The starting design is a 72-residue minibinder set against a mostly helical face of its target, a sporadic carbohydrate cluster protein of the LIC12192 family from Alphaproteobacteria.

Target sequence: MAYRGYIASRPVMGERTPQHVQNLVVRDYARRRGLTFALSATEYAMPGCYMILEQVLDEMPRLDGIICFSLFMLPHDVSRRAETWRRVRAAGGSLHFAVEGLAVQCDQEFDRVEDIWTARTVMKESEWQPSTVR

Starting binder sequence: MIEEYKREIDENFAEAKSHKGKRRRKYLDELIRIYRAAFKAYAETGDPEEKEELEELLDDFEEEMLDLVYSH

Predicted complex (target, then binder):
Amino acid sequence: MAYRGYIASRPVMGERTPQHVQNLVVRDYARRRGLTFALSATEYAMPGCYMILEQVLDEMPRLDGIICFSLFMLPHDVSRRAETWRRVRAAGGSLHFAVEGLAVQCDQEFDRVEDIWTARTVMKESEWQPSTVR
Amino acid sequence: MIEEYKREIDENFAEAKSHKGKRRRKYLDELIRIYRAAFKAYAETGDPEEKEELEELLDDFEEEMLDLVYSH
């Protein structure tokens, strides 16, 4: 009957956002869309750890969906991101990204999230790395 | 070289806007390849005029790519 917040304790896309600010952003997203908000779950600080995401996905049958602070909180691996959406969809839920203002309720919307993920990641990578001679 | 980039970019954006799913991803992948090549050229050039032209091309590309992927 409610949406679980999902926030980070490590940098997201190179930016450190205090957890209480992340909660404000997620809660405002829920308010603007008329979504019933449950309390947030906070992912561990260890890079590559998604134990809390797994717990929230296990909780999905008792939730309407998940509101992530940002889409860049999802796993870096393409297959793991697809699996995350598959599990949300299988439970009849929706997946949301508060910073980006995006909602995923069907596969087509998830495809758009993947396009955004790819474009933003490539542009960020290029900004920080010099060209390599081929 | 820059005119070649501009032509390829325009063509691939037009195609990406008109397709969905796998076909659209093909054009996005090509756009990413072009972006990386243009950025490499920008980073390596010692010609101030070429650097300015490539900077403008990359700025326009980034704006158009974000418009495309964030569009409804």

All structures and effects described here come from a structure prediction model, and real binding may differ.

The binder rests on its second and third helices. From helix 2, Leu28, Ile32, Tyr35 and Phe39 lie along the target between Asp115 and Ser126, while Arg25 and Arg36 form salt bridges with target Asp111 and Glu125, respectively. From helix 3, Glu62, Met65, Leu66, Val69 and Tyr70 cover a strip that includes target Ile116, Ala119, Arg120 and Met123. Each round makes its swaps in the running best, initially this design.

## Round 1: K40R/Y70F

The K40R/Y70F variant's predicted grip on the target is looser than before. In the starting binder, Lys40 has no steady partner, whereas Tyr70 lies against target Ile116 and hydrogen-bonds to Arg120. Phenylalanine lacks the hydroxyl for that bond, a plausible cost, but the variant cannot be placed reliably and the swaps are not separated.

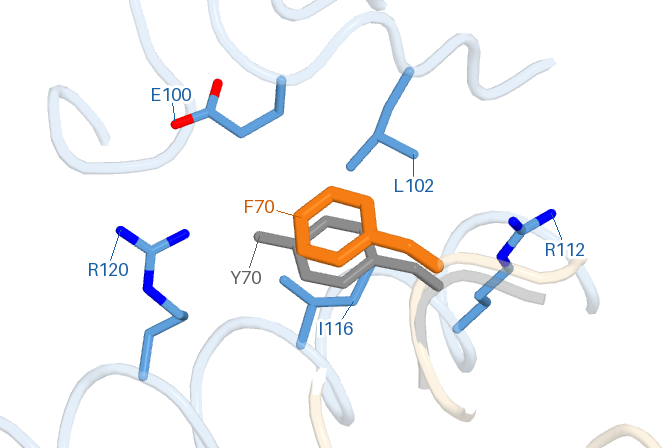
Y70F, with the old side chain in gray, the new one in orange, and target residues including Ile116 and Arg120 in blue. Throughout, dashed lines are the polar contacts of just the one model drawn; the description keeps to bonds found in a majority of the models.

## Round 2: I32M/F61M

As far as binding the target goes, I32M/F61M is predicted to be detrimental. Binder Ile32 touches target Val122, while Phe61 on helix 3 makes no lasting target contact. Flexible methionines may loosen either that contact or the binder's own packing, though no dependable model of the complex emerges to tell which.

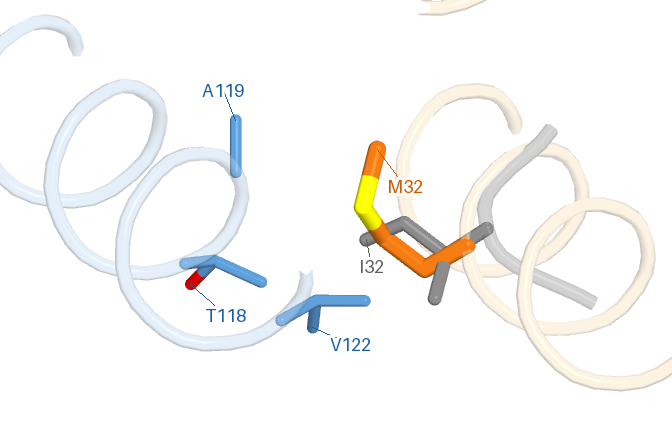
I32M beside target Thr118, Ala119 and Val122.

## Round 3: Y35I

Y35I is a computed regression from the running best. Binder Tyr35, on helix 2, spans target Val122, Met123 and Ser126. The variant's placement is uncertain, but a shorter, branched isoleucine probably cannot cover the same surface as the ring.

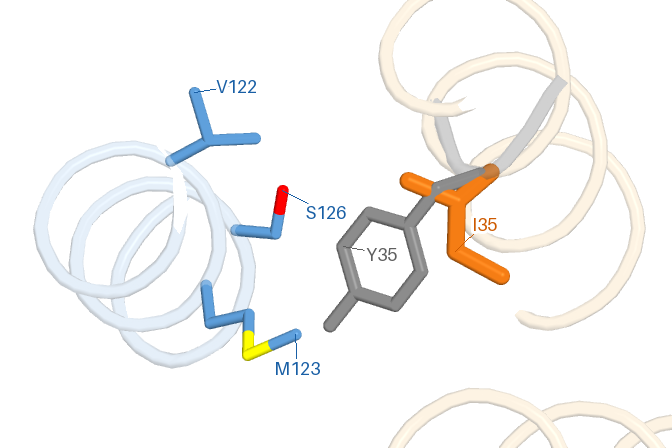
Y35I, overlaid on the earlier design's pose, with target Val122, Met123 and Ser126.

## Round 4: Y35H

The Y35H variant is expected to hold the target more loosely than the running best. Histidine keeps a flat ring, but a smaller and more polar one, which may suit the hydrophobic target residues Val122 and Met123 less well than tyrosine does. Its own contacts remain unresolved.

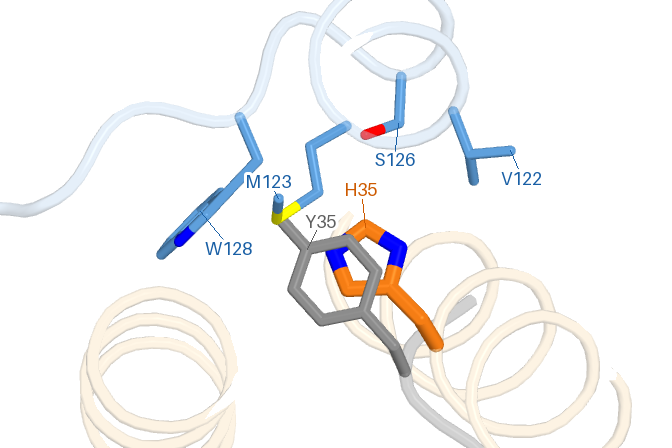
Y35H near target Val122, Met123, Ser126 and Trp128.

## Round 5: Y70S

For modelled binding, Y70S is detrimental. Serine retains a hydroxyl near the end of helix 3, but is probably too short to cover target Ile116 or reach Arg120 as tyrosine does. The prediction settles on no clear arrangement of the two proteins.

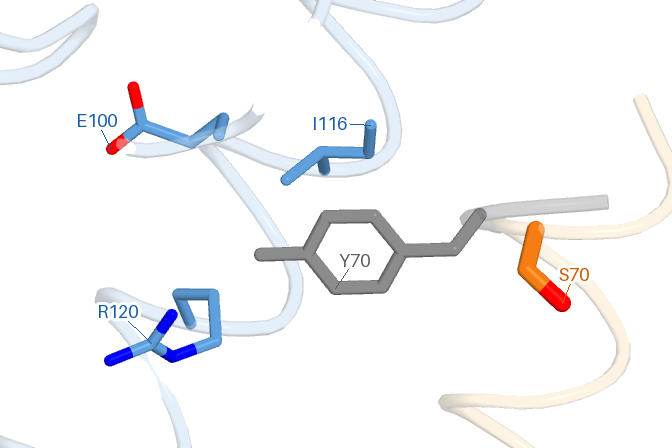
Y70S, superimposed on the earlier design's pose, with target Glu100, Ile116 and Arg120.

## Round 6: Y35F/M65W

Y35F/M65W marks a predicted step back from the running best. Binder position 35 loses its hydroxyl, while Met65, which rests on target Ala119 and Met123, becomes a bulky tryptophan. Crowding between the helices is plausible, but the docking is unreliable and either swap could be responsible.

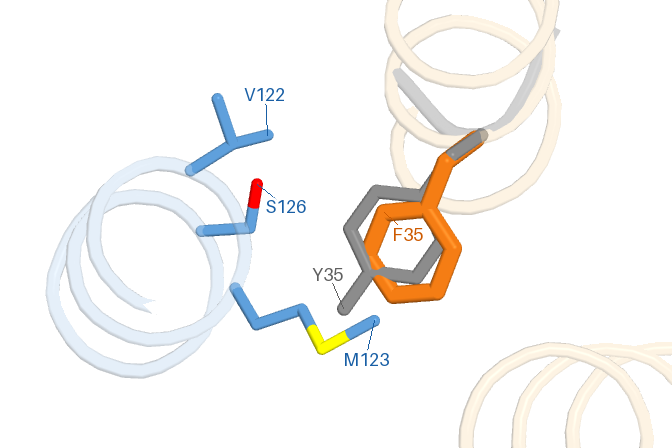
Y35F, laid onto the earlier design's pose, with target Val122, Met123 and Ser126.

## Round 7: Y70W

With Y70W, the computed grip on the target loosens. Tryptophan is aromatic and can donate a hydrogen bond, yet its shape may not reproduce tyrosine's joint fit to target Ile116 and Arg120. No trustworthy bound structure is available to check this.

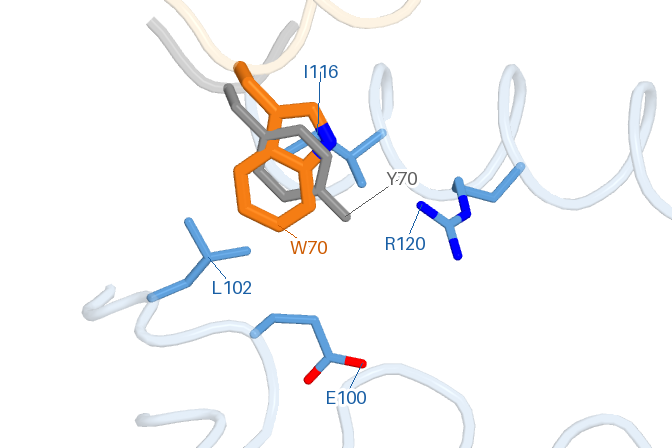
Y70W among target Glu100, Leu102, Ile116 and Arg120.

## Round 8: M65K/H72Y

M65K/H72Y is expected to be detrimental to binding. Lysine brings a charge to where binder Met65 meets the nonpolar target residues Ala119 and Met123, whereas the binder's terminal His72 only grazes target Arg112. The charge seems the likelier problem, although the swaps are made together and the variant's position is uncertain.

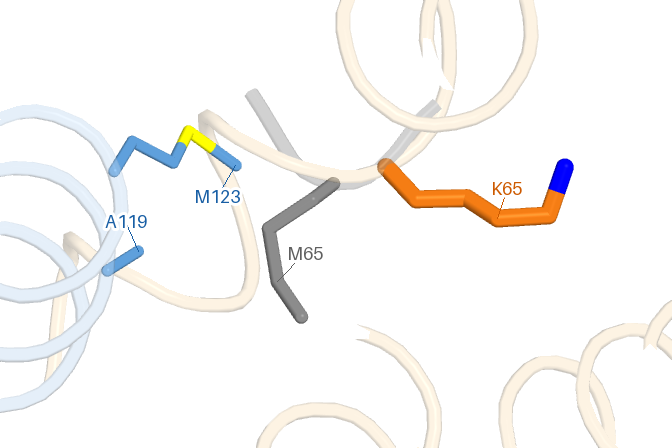
M65K, overlaid on the earlier design's pose, with target Ala119 and Met123.

## Round 9: E62L/L66E

Against the running best, E62L/L66E is a modelled regression. Both helix 3 residues originally touch target Met123, and binder Leu66 also lies along target Arg120. Exchanging them moves the acid about one helical turn, perhaps costing more in hydrophobic packing than any pairing with the arginine returns. The new contacts cannot be assigned.

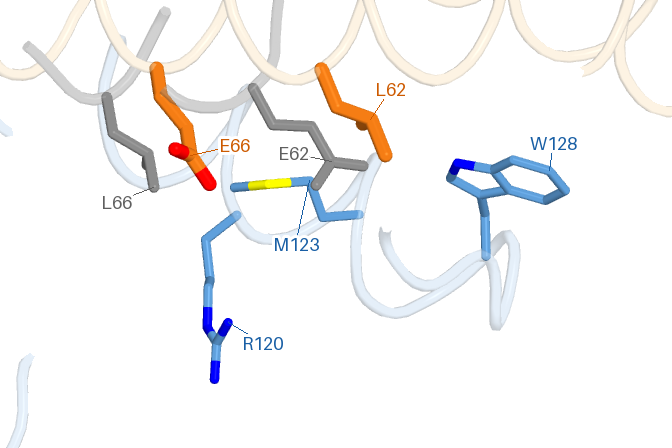
E62L/L66E beside target Arg120, Met123 and Trp128.

## Round 10: R36E

The R36E variant's hold on the target is predicted to be weaker than before. Binder Arg36 leans on target Val122 and forms a salt bridge with Glu125. Reversing the charge likely turns that attraction into repulsion, and the model finds no convincing placement.

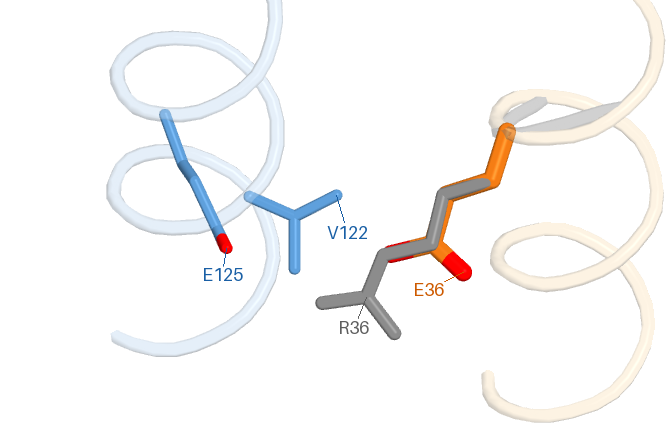
R36E, superimposed on the earlier design's pose, with target Val122 and Glu125.

## Round 11: V69F

In terms of computed binding, V69F is detrimental. Binder Val69, on helix 3, nestles among target Asp115, Ile116 and Ala119. A phenyl ring is probably too large for that space, although the resulting complex is too uncertain to show a clash.

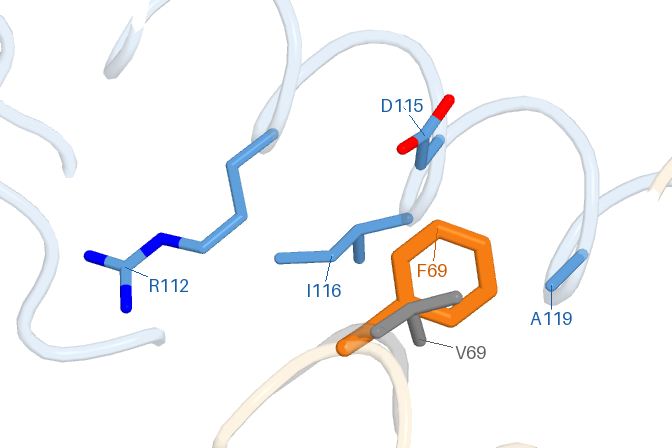
V69F, laid onto the earlier design's pose, with target Arg112, Asp115, Ile116 and Ala119.

## Round 12: Y35S/A43H

Y35S/A43H is predicted to fall behind the running best, which remains the starting design. Serine removes the ring that covers target Val122, Met123 and Ser126, while binder Ala43 has no regular target contact to lose. The variant has no well-defined pose and neither swap is isolated, but the result agrees with the other replacements of Tyr35.

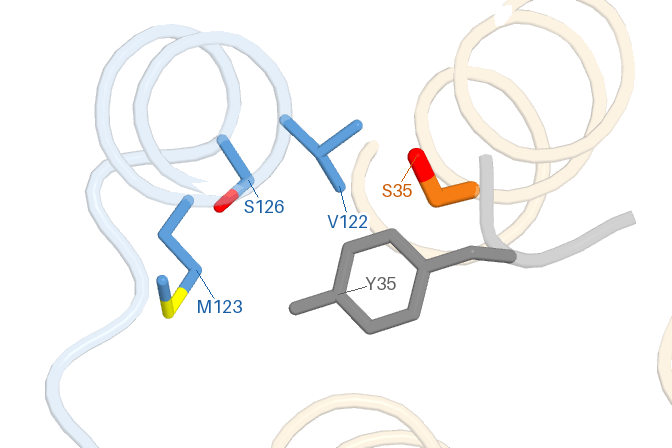
Y35S near target Val122, Met123 and Ser126.

## Round 13: F39R

The F39R variant's predicted grip is tighter than before, and it becomes the running best. Phe39 on binder helix 2 simply rests against target Ser126. Arginine keeps that contact and adds a hydrogen bond to the serine's backbone, suggesting that this loop suits a long polar donor. Elsewhere, binder Arg25 gains packing and a hydrogen bond with target Thr118.

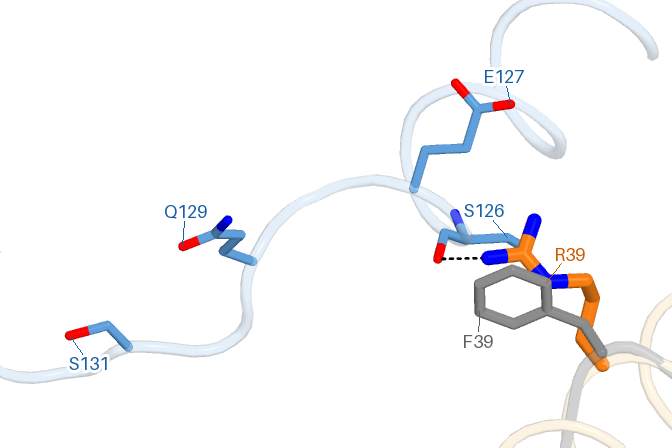
F39R beside target Ser126, Glu127, Gln129 and Ser131.

## Round 14: L28Y

As far as modelled binding goes, L28Y is detrimental, and it is not kept. Like the leucine on helix 2, tyrosine touches target Asp115, and it adds hydrogen bonds to the backbone of Asp115 and Ala119. Binder Arg39 also gains a bond to target Ser126. However, binder Arg25 loses target Thr118 and binder Ile32 loses target Val122, so the larger ring may displace its neighbors.

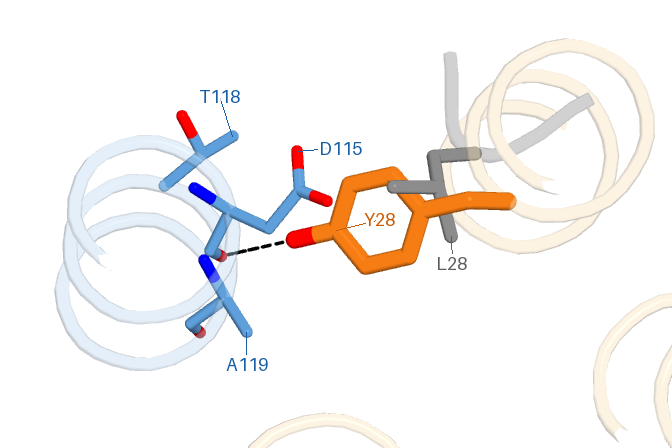
L28Y against target Asp115, Thr118 and Ala119.

## Round 15: D59I

D59I is a computed improvement on the running best and is carried forward with F39R. Asp59 on binder helix 3 has no steady partner, whereas isoleucine meets target Pro130. Binder Arg39, Tyr42 and Glu55 also come to lie against target Trp128. A nonpolar side chain here plausibly helps the target's loop settle onto the binder.

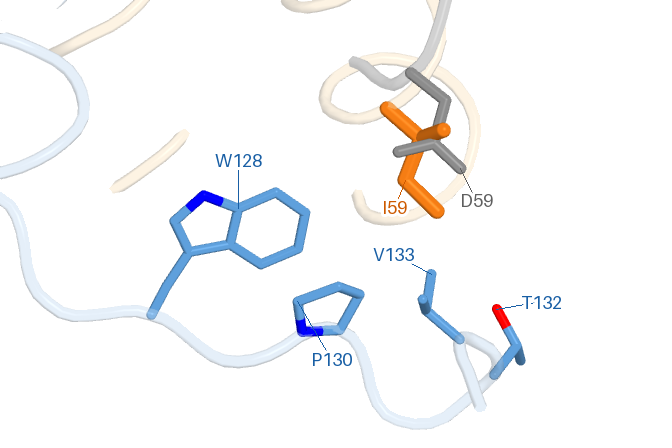
D59I with target Trp128, Pro130, Thr132 and Val133.

## Round 16: E55K/S71F

The E55K/S71F variant is expected to grip the target more tightly, and both swaps join the running best. On binder helix 3, Glu55 touches target Trp128, Pro130 and Ser131 and hydrogen-bonds to the serine, whereas lysine only brushes Trp128. Binder position 71 skims target Arg112 both before and after.

Elsewhere, binder Lys20 reaches target Gln108, the backbone of binder Lys22 bonds to target Asp111, and binder Arg24 approaches the like-charged target Arg112. Binder Arg39 and Leu66 lose their packing against target Ser126 and Arg120, respectively, and binder His72 loses a hydrogen bond to target Arg112. These mixed changes do not clearly explain the gain, and neither swap can be credited alone.

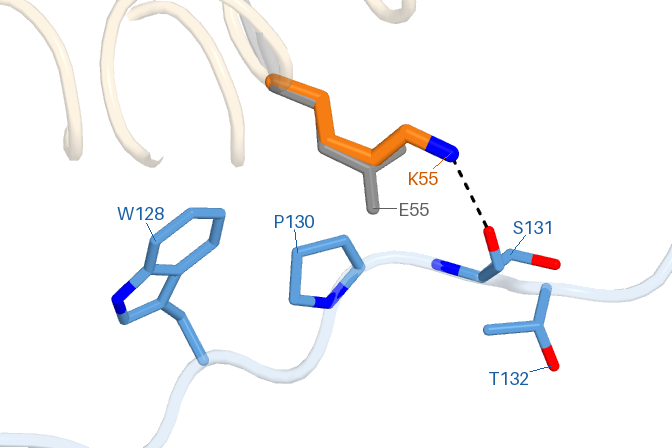
E55K near target Trp128, Pro130, Ser131 and Thr132.

## Round 17: E52Y

For predicted binding, E52Y is about neutral, so the running best is unchanged. Neither glutamate nor tyrosine at this helix 3 position engages the target consistently, which probably explains why the change in chemistry matters little.

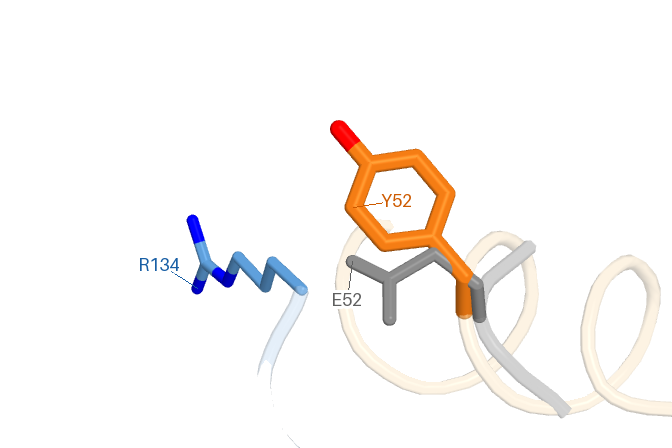
E52Y shown with target Arg134.

## Round 18: Y70I

Y70I is a large predicted regression from the running best. Tyrosine's packing against target Ile116 and hydrogen bond to Arg120 give way to a glancing contact with Arg112. Binder Arg39 regains its packing on target Ser126, but binder Lys20 loses target Gln108, and binder Lys22 loses its backbone bond and salt bridge to target Asp111. The tyrosine may therefore help seat this whole end of the interface.

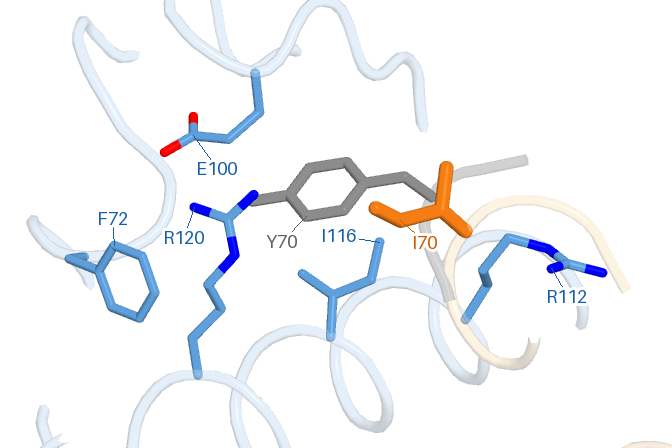
Y70I among target Phe72, Glu100, Arg112, Ile116 and Arg120.

## The best design and what the target favors

The best design overall is the round 16 variant, F39R/E55K/D59I/S71F. It is predicted to bind far better than the starting design, and its interface is modelled with confidence.

Final binder sequence: MIEEYKREIDENFAEAKSHKGKRRRKYLDELIRIYRAARKAYAETGDPEEKEELKELLIDFEEEMLDLVYFH

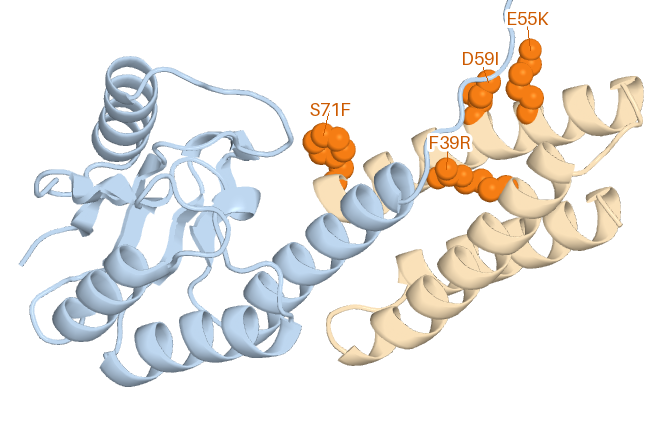
The final complex, with the target in pale blue, the binder in pale orange and the side chains that differ from the start as orange spheres.

The predictions favor a closely fitted, largely nonpolar face over target Ile116, Ala119, Val122 and Met123, supplied by binder Ile32, Tyr35, Met65, Leu66, Val69 and Tyr70. Tyrosine is preferred at binder positions 35 and 70, apparently for its broad ring and, at 70, its bond to target Arg120. The evidence for positions 32, 65 and 66 is less direct, since they change only in paired swaps.

Around that core, the favored design places Lys22, Arg25 and Arg36 opposite target Asp111, Asp115 and Glu125, respectively. It also engages the target's loop, with a long hydrogen-bond donor at binder position 39 for Ser126 and a hydrophobic side chain at 59 for Pro130, while binder Arg39, Tyr42, Leu58 and Glu62 gather around target Trp128. Binder Lys55 and Phe71 are supported only as a pair. The predictions argue against bulky aromatics at binder positions 28 and 69, an acid at 36, and giving up the tyrosine at either 35 or 70.